# Reading a nanobody interface on an ABM domain

The surface our nanobody covers is a patch of glutamate-rich helices and an adjoining loop, dotted with small hydrophobic side chains. It belongs to an ABM domain-containing protein from an Actinomycetes bacterium. Every complex here is modelled, so structures and binding outcomes are predictions, not measurements.

Target sequence: MTTLQASADGIDRLAEEAEAAIPVRLPGEKGILVIGDRQSGKGIAITFWEDEQAMRESEEAANKLRSEIAEGSGSEIVGVERFEVLVDQRG

Starting nanobody: QVQLVESGGGLVQAGGSLRLSCAASGSESFLNVFGWYRQAPGKERELVAAINNFGYSNYADSVKGRFTISRDNAKNTVYLQMNSLKPEDTAVYYCNFDEAVRSSKRIKNEDYWGKGTPVTVSS

Computed backbone of the complex, before any changes:
Amino acid sequence: MTTLQASADGIDRLAEEAEAAIPVRLPGEKGILVIGDRQSGKGIAITFWEDEQAMRESEEAANKLRSEIAEGSGSEIVGVERFEVLVDQRG
Amino acid sequence: QVQLVESGGGLVQAGGSLRLSCAASGSESFLNVFGWYRQAPGKERELVAAINNFGYSNYADSVKGRFTISRDNAKNTVYLQMNSLKPEDTAVYYCNFDEAVRSSKRIKNEDYWGKGTPVTVSS
């Protein structure tokens, strides 16, 4: 999970940059969810991975992607955290 | 524009080995993934193996332990070493190169496919 801080107008740019990059499918990647609050400018990008090894071994690729998206959207990366999915019920 | 040149397919007996190569030219991406996909007649195309430009790779369960994907970043070339081949591995193998590029102020995603390389494994 990546937390970003953008300007009020920066959420649209964040979404644009993320959408352009998403089709690159990293080995072991299962998906991505990008959410944001336009009022605060806070964004959250959640990437999903096949297992912990895939996630950890892809750290360099993920870091490069995060920095490119943040730079292109004028956002600052506030934090990067890792979690285990306990419940996934969407739909 | 990225161009892909595939080589290395052919006919081999079960238990044999083949090595596929795919060279990508014209790329200057910050993030890219080579993938090998295969498609047998009447079946959907499936991922065989993929490797990112930082060296991490994964494999379909059906080929783990038998196939090895590797890349030479200096030549921007991916290889698939296929050992212990089975008739079930018979398919057309496609090289895929998927990249993210910084174009001016925008990220641009581009996805390229090779023409395909037939592999036939006889029993």

Numbering is sequential along each chain, with no antibody scheme. Mutations are always in the binder, and each mutant is compared with the parent, the best design so far.

## 1. Position 102

Which way does R to Y at position 102 shift affinity?

Result: Sharply downward, by prediction. In CDR3, the parent's R102 forms salt bridges with target E17 and E68 and hydrogen-bonds to the E68 backbone. The mutant has no reliable pose, but losing a positive charge between these glutamates is a plausible cause.

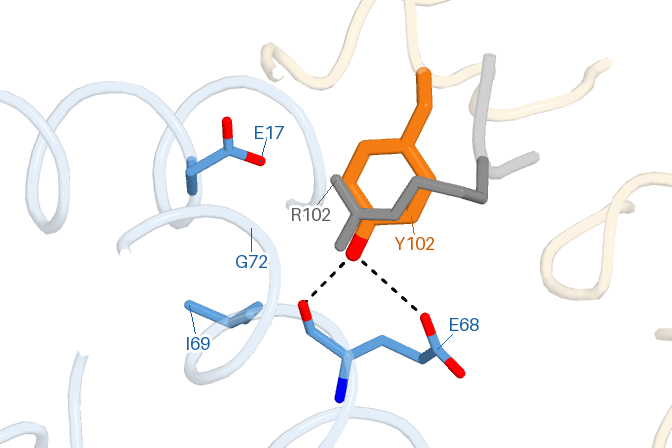
R to Y at position 102 near target E17 and E68, with the old side chain gray, the new one orange and target residues blue. Throughout, dashed lines are the polar contacts of just the one model drawn; the text follows the consensus of the predictions, so the two can differ.

## 2. Positions 51, 58 and 107

What's the verdict on I to K at position 51, N to F at 58 and I to N at 107?

Result: Unfavourable, with much weaker predicted binding. Binder I51 grazes target P27 and N58 rests against it, while I107 nestles among target E17, A20, A21, E68 and I69. Putting a polar amide there looks costly, though without a dependable pose we cannot apportion blame.

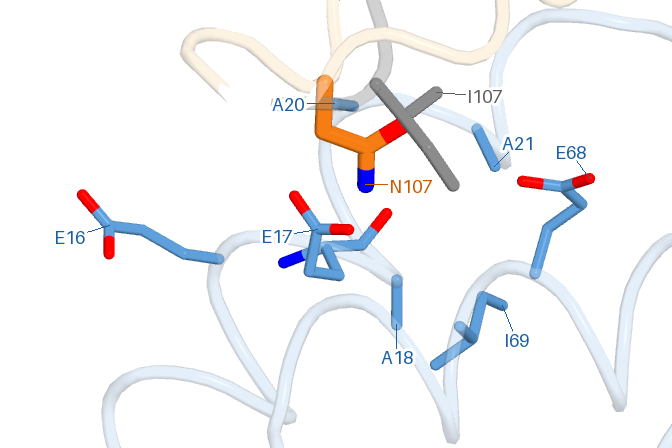
I to N at position 107, laid onto the parent's pose, near target A20, A21 and I69.

## 3. Positions 52, 58 and 106

Is binding impaired by N to T at position 52, N to L at 58 and R to G at 106?

Result: Yes, it is predicted to weaken. Both CDR2 asparagines lie against target P27, and R106 pairs with target E16. Glycine gives up that salt bridge and may loosen CDR3, but the mutant's placement is uncertain.

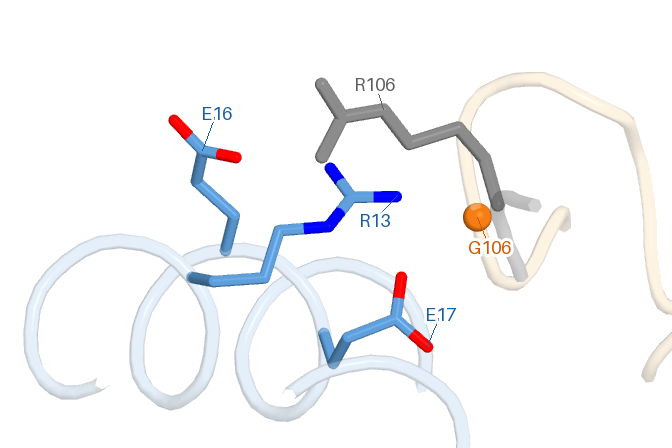
R to G at position 106 near target R13, E16 and E17.

## 4. Positions 31, 56 and 102

Would discarding the mutant with L to D at position 31, Y to E at 56 and R to K at 102 mean missing a better binder?

Result: No, predicted binding declines steeply. Binder L31 sits among target V24, L26, A61 and L65, and Y56 lies along target P27, A54 and E57. No trustworthy pose emerges. Carboxylates probably suit neither setting, and the lysine's share is unknown.

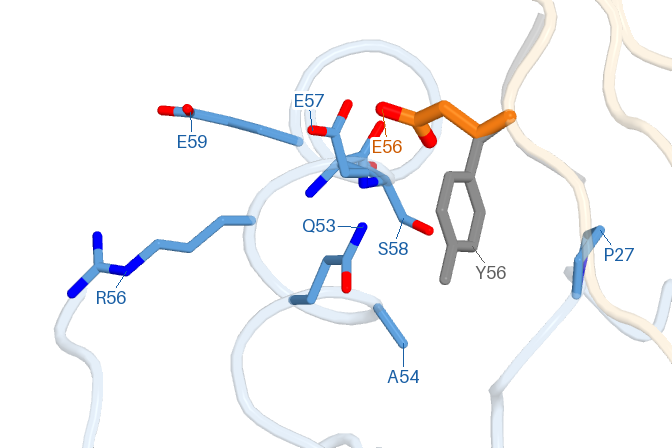
Y to E at position 56, laid onto the parent's pose, near target P27, A54 and E57.

## 5. Positions 54, 58 and 105

Do F to V at position 54, N to Q at 58 and K to R at 105 make a better binder than the parent?

Result: No, a far poorer one in the model. Binder F54 covers target E60, A61 and K64, N58 touches target P27, and K105 hydrogen-bonds through its backbone to target R13. With the mutant's pose unresolved, contacts cannot explain the loss.

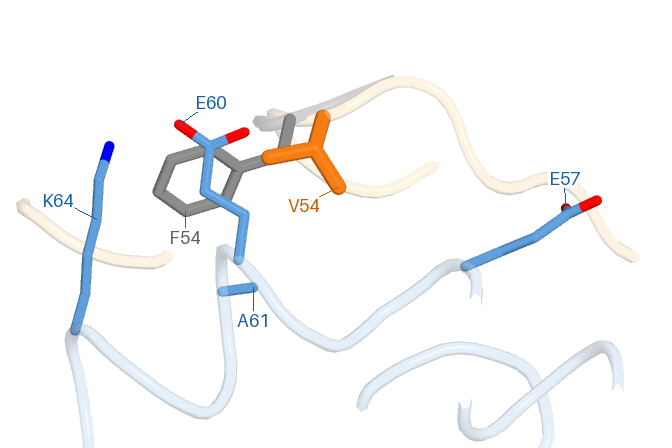
F to V at position 54 near target E60, A61 and K64.

## 6. Position 98

Is D to N at position 98 likely to harm binding?

Result: No, it is predicted to help. Binder N98 keeps the aspartate's packing against target V24 and adds a hydrogen bond to its backbone. An amide can donate such a bond, and shedding a negative charge may also suit this acidic target. This mutant becomes the parent.

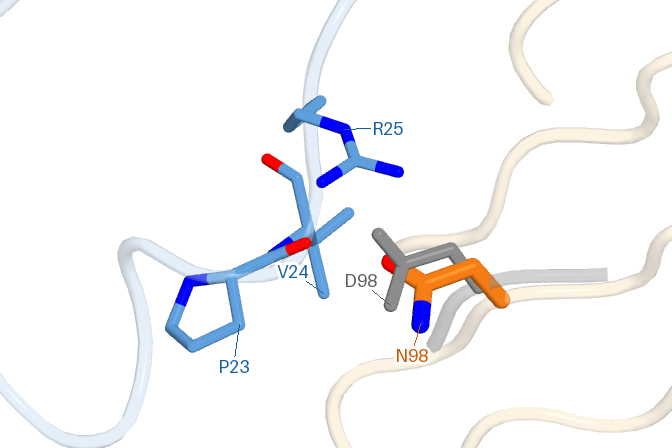
D to N at position 98 near target P23, V24 and R25.

## 7. Positions 31 and 54

In which direction do L to V at position 31 and F to P at 54 move affinity?

Result: Downward; modelled affinity drops. In CDR1, V31 touches target K64 and L65 but misses V24, L26 and A61, which leucine reaches. Binder P54 loses target K64. The smaller side chains seem to leave the surface underfilled, despite a new hydrogen bond from binder N52 to target S58.

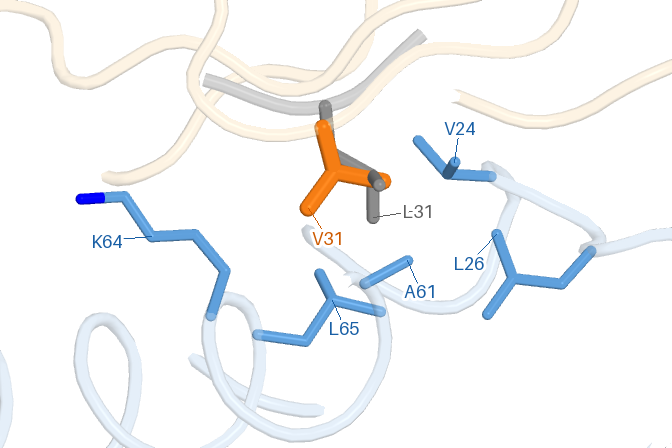
L to V at position 31 near target V24, L26, A61 and L65.

## 8. Positions 54, 57 and 58

How should we judge F to D at position 54, S to A at 57 and N to D at 58?

Result: Unfavourably, as predicted binding is weaker. Binder D54 gains hydrogen bonds to the backbone of target E59, E60 and A61, though close to E60's charge. Position 57 still only skims target P27. Binder D58 leaves P27 and sits near target E50, and N98 loses its hydrogen bond. Repulsion may outweigh the gains.

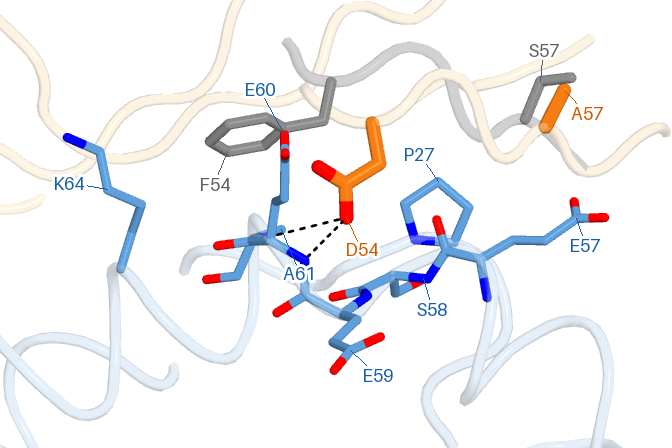
F to D at position 54 and S to A at 57, with target P27, E59, E60 and A61.

## 9. Position 102

Does R to K at position 102 impair binding?

Result: Yes, by prediction. Binder K102 keeps target E68 and picks up E71, but loses E17, which pairs with binder R106 instead. Binder I107 also stops packing against E17. Charge alone seems insufficient: arginine's longer, forked head probably spans E17 and E68 better.

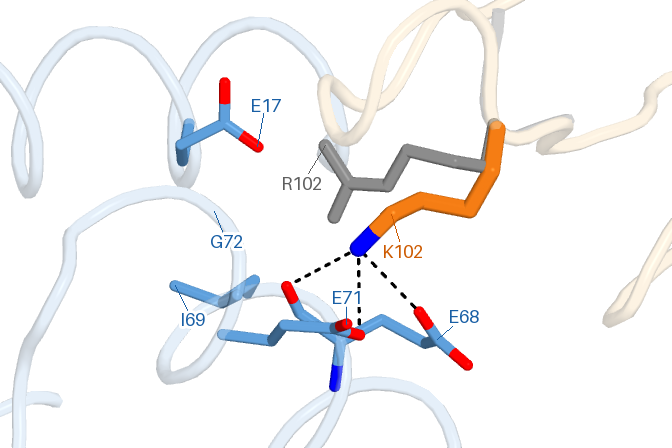
R to K at position 102 near target E17, E68 and E71.

## 10. Positions 56 and 57

Would we miss a better binder by skipping Y to P at position 56 with S to A at 57?

Result: No, expected binding falls a long way. Binder P56 retains only target E57, giving up P27 and A54, and binder V33 comes off target L26 and P27. Contacts at position 57 hardly change, so losing the aromatic ring is the likelier cause.

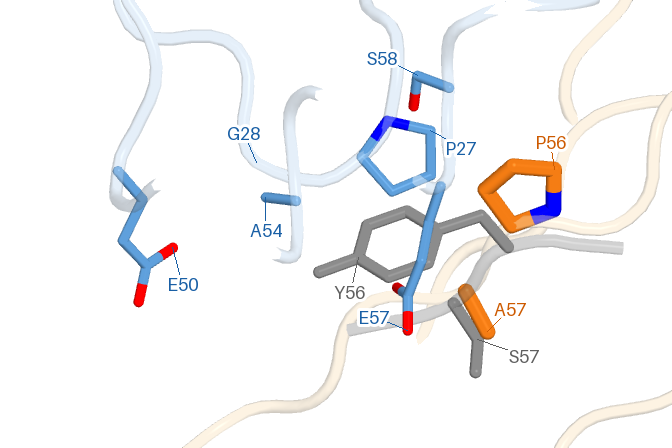
Y to P at position 56 and S to A at 57, with target P27, A54 and E57.

## 11. Positions 102 and 106

Does the mutant with R to G at position 102 and R to Y at 106 outdo the parent?

Result: No, it is predicted to bind far worse. Here the parent's R106 merely sits near the like charge of target R13, whereas R102 bridges target E17 and E68. No credible pose is found, but the loss fits the earlier replacements of R102.

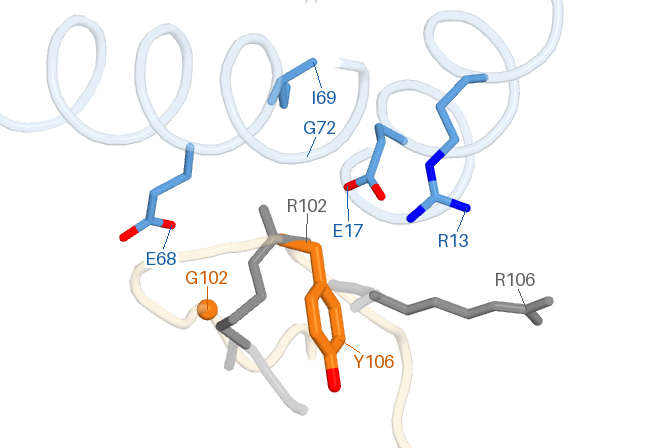
R to G at position 102 and R to Y at 106, with target R13, E17 and E68.

## 12. Position 98

Should we expect harm from N to T at position 98?

Result: Yes, severe harm to predicted binding. Binder T98 loses both the packing and the hydrogen bond at target V24, only brushing P23 and R25. Binder K105 also lets go of target R13. Threonine is neutral too, so asparagine's reach and shape probably matter.

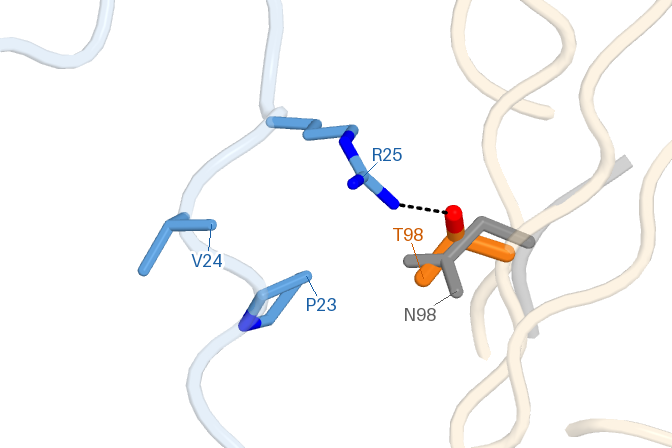
N to T at position 98 near target P23, V24 and R25.

## 13. Positions 54, 100 and 109

Where does affinity go with F to D at position 54, A to L at 100 and N to A at 109?

Result: Upward, by prediction. Binder L100 packs against target A21 and V24, where alanine hardly reaches, and A109 stays on target P23. Binder D54 trades contact with target K64 for hydrogen bonds to the backbone of E60 and A61. Binder N52 and Y56 gain hydrogen bonds to target S58 and E50 respectively, while N98 loses its own. Fuller hydrophobic packing may help, but no mutation is tested alone. All three carry forward.

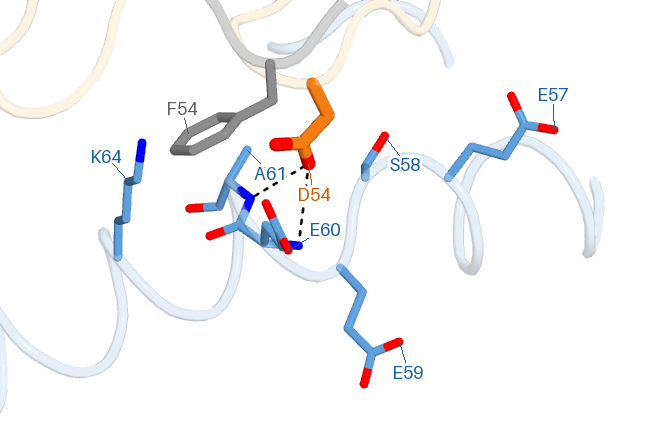
F to D at position 54 near target E60, A61 and K64.

## 14. Positions 30, 56 and 100

What's the verdict on F to Y at position 30, Y to R at 56 and L to P at 100?

Result: Strongly unfavourable for modelled binding. Binder F30 leans on target L65 and E68, Y56 on P27 and its surroundings, and L100 on A21 and V24. Added polarity or a proline kink could spoil this packing, but the pose is too uncertain to tell.

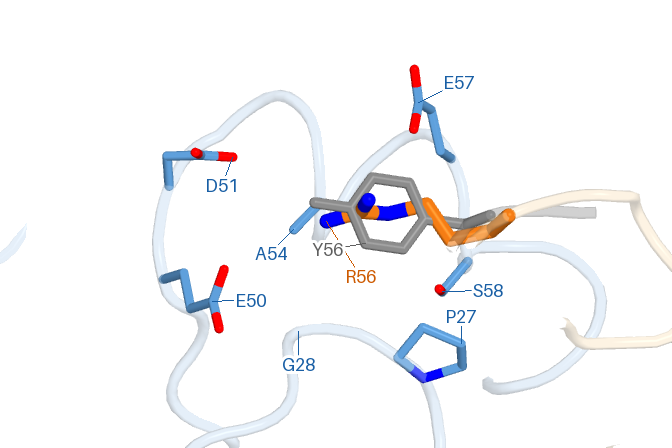
Y to R at position 56 near target P27, E50 and E57.

## 15. Positions 57 and 58

Is binding impaired by S to A at position 57 and N to E at 58?

Result: Not at all; it is predicted to strengthen. Binder E58 stays against target P27, forms a salt bridge with R25 and hydrogen-bonds to the G28 backbone, although target E50 is close and binder Y56 loses its bond to it. Binder A57 remains marginal. Glutamate's extra length may supply the reach that aspartate lacks in mutant 8, though the backgrounds differ. Both mutations join the parent.

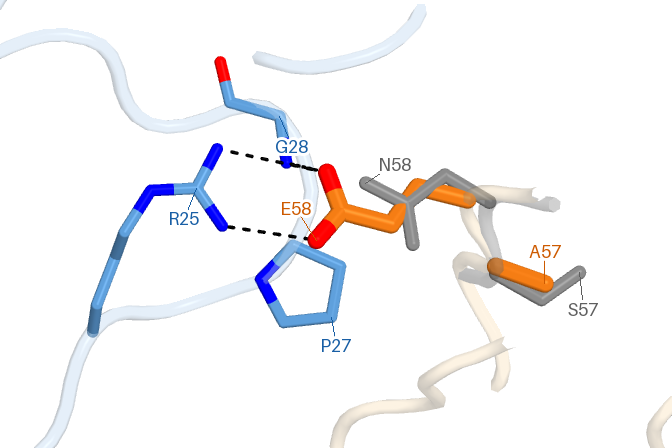
N to E at position 58 and S to A at 57, with target R25, P27 and G28.

## 16. Positions 106 and 107

Would setting aside R to Y at position 106 with I to V at 107 cost us a better binder?

Result: No, computed binding declines. Binder Y106 gains packing on target R13, where arginine now contributes little. Binder V107 keeps target E17, A20 and A21 but falls short of E68 and I69, suggesting that isoleucine's extra carbon helps span the helices.

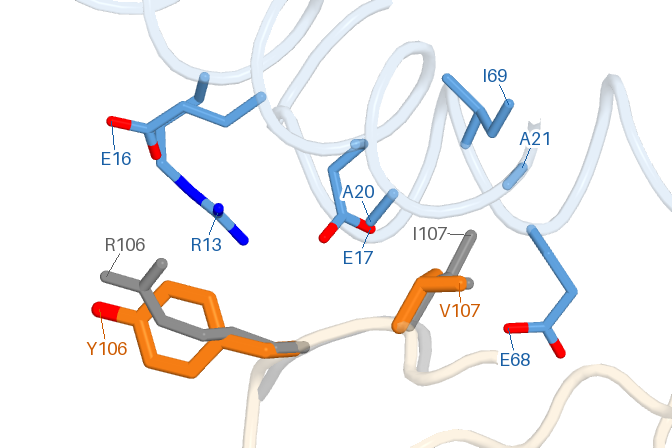
I to V at position 107 and R to Y at 106, with target R13, A21, E68 and I69.

## 17. Positions 51, 56 and 100

Do I to Q at position 51, Y to W at 56 and L to K at 100 improve on the parent?

Result: No, predicted binding is much poorer. Binder Q51 stays peripheral, W56 keeps tyrosine's partners, and K100 adds hydrogen bonds to the backbone of target A21 and V24. Binder L31 loses target L65, and N52 its bond to target S58. Contacts hardly explain so large a drop; placing lysine's charge against hydrophobic residues may contribute.

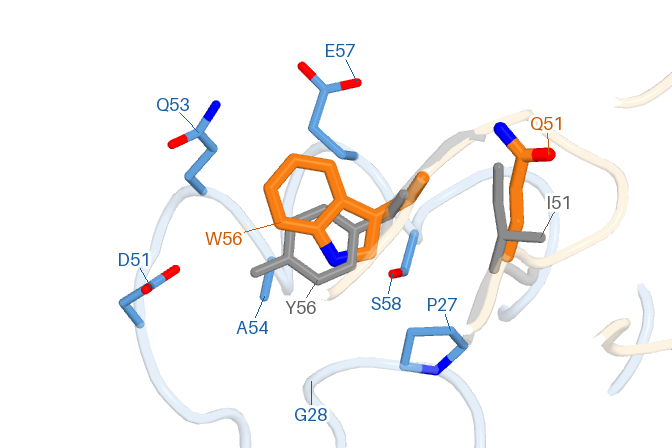
Y to W at position 56 and I to Q at 51, with target P27, Q53, A54 and E57.

## 18. Positions 31, 51 and 99

Are L to M at position 31, I to Y at 51 and E to F at 99 likely to be harmful?

Result: Yes, very harmful by prediction. Binder M31 swaps target L26 for V24, and V33 loses target L26 and P27. The aromatics at 51 and 99 hardly meet the target, so their bulk may instead disturb the binder's own loops.

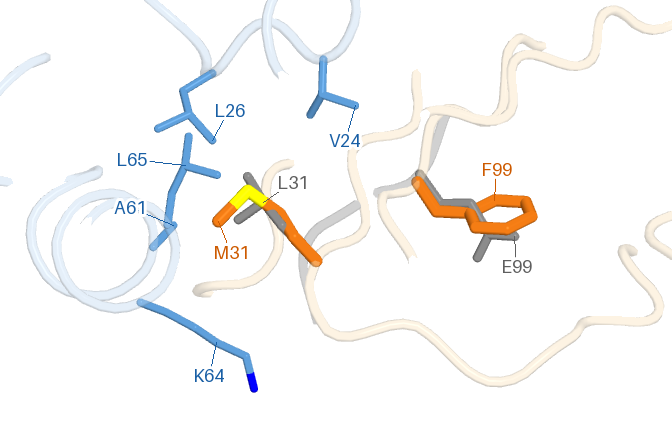
L to M at position 31 and E to F at 99, with target V24, L26 and L65.

## What this target wants

The best design is mutant 15, carrying D54, A57, E58, N98, L100 and A109. Its modelled interface is confident, and it is predicted to bind far better than the start.

Final nanobody: QVQLVESGGGLVQAGGSLRLSCAASGSESFLNVFGWYRQAPGKERELVAAINNDGYAEYADSVKGRFTISRDNAKNTVYLQMNSLKPEDTAVYYCNFNELVRSSKRIKAEDYWGKGTPVTVSS

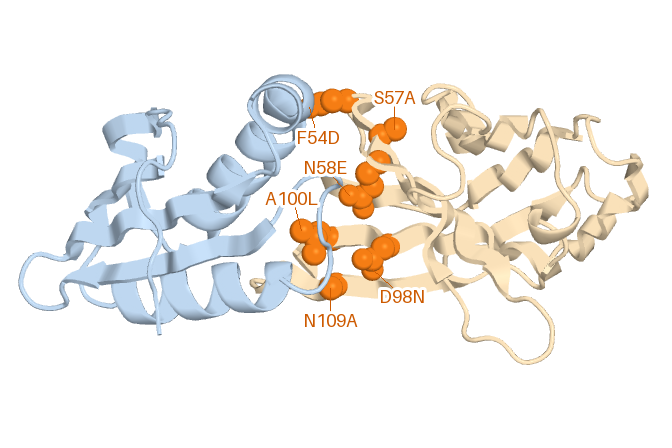
The final complex, with the target pale blue, the binder pale orange and side chains that differ from the start as orange spheres.

Single mutations give the firmest lessons. The predictions favor arginine at binder position 102, between target E17 and E68, and asparagine at 98, against target V24.

The remaining preferences rest on contacts and combined mutations. They favor hydrophobic packing from binder F30 and L31 around target L65, V33 and Y56 on target P27, L100 on target A21 and V24, and I107 between target A21 and I69. Acidic side chains appear acceptable where they find partners: binder D54 at the target's helical backbone, and E58 at target R25.

The predictions discourage replacing R102, even with lysine, shrinking or charging the hydrophobic anchors, and putting proline at these contact positions. Extra hydrogen bonds alone do not guarantee better predicted binding.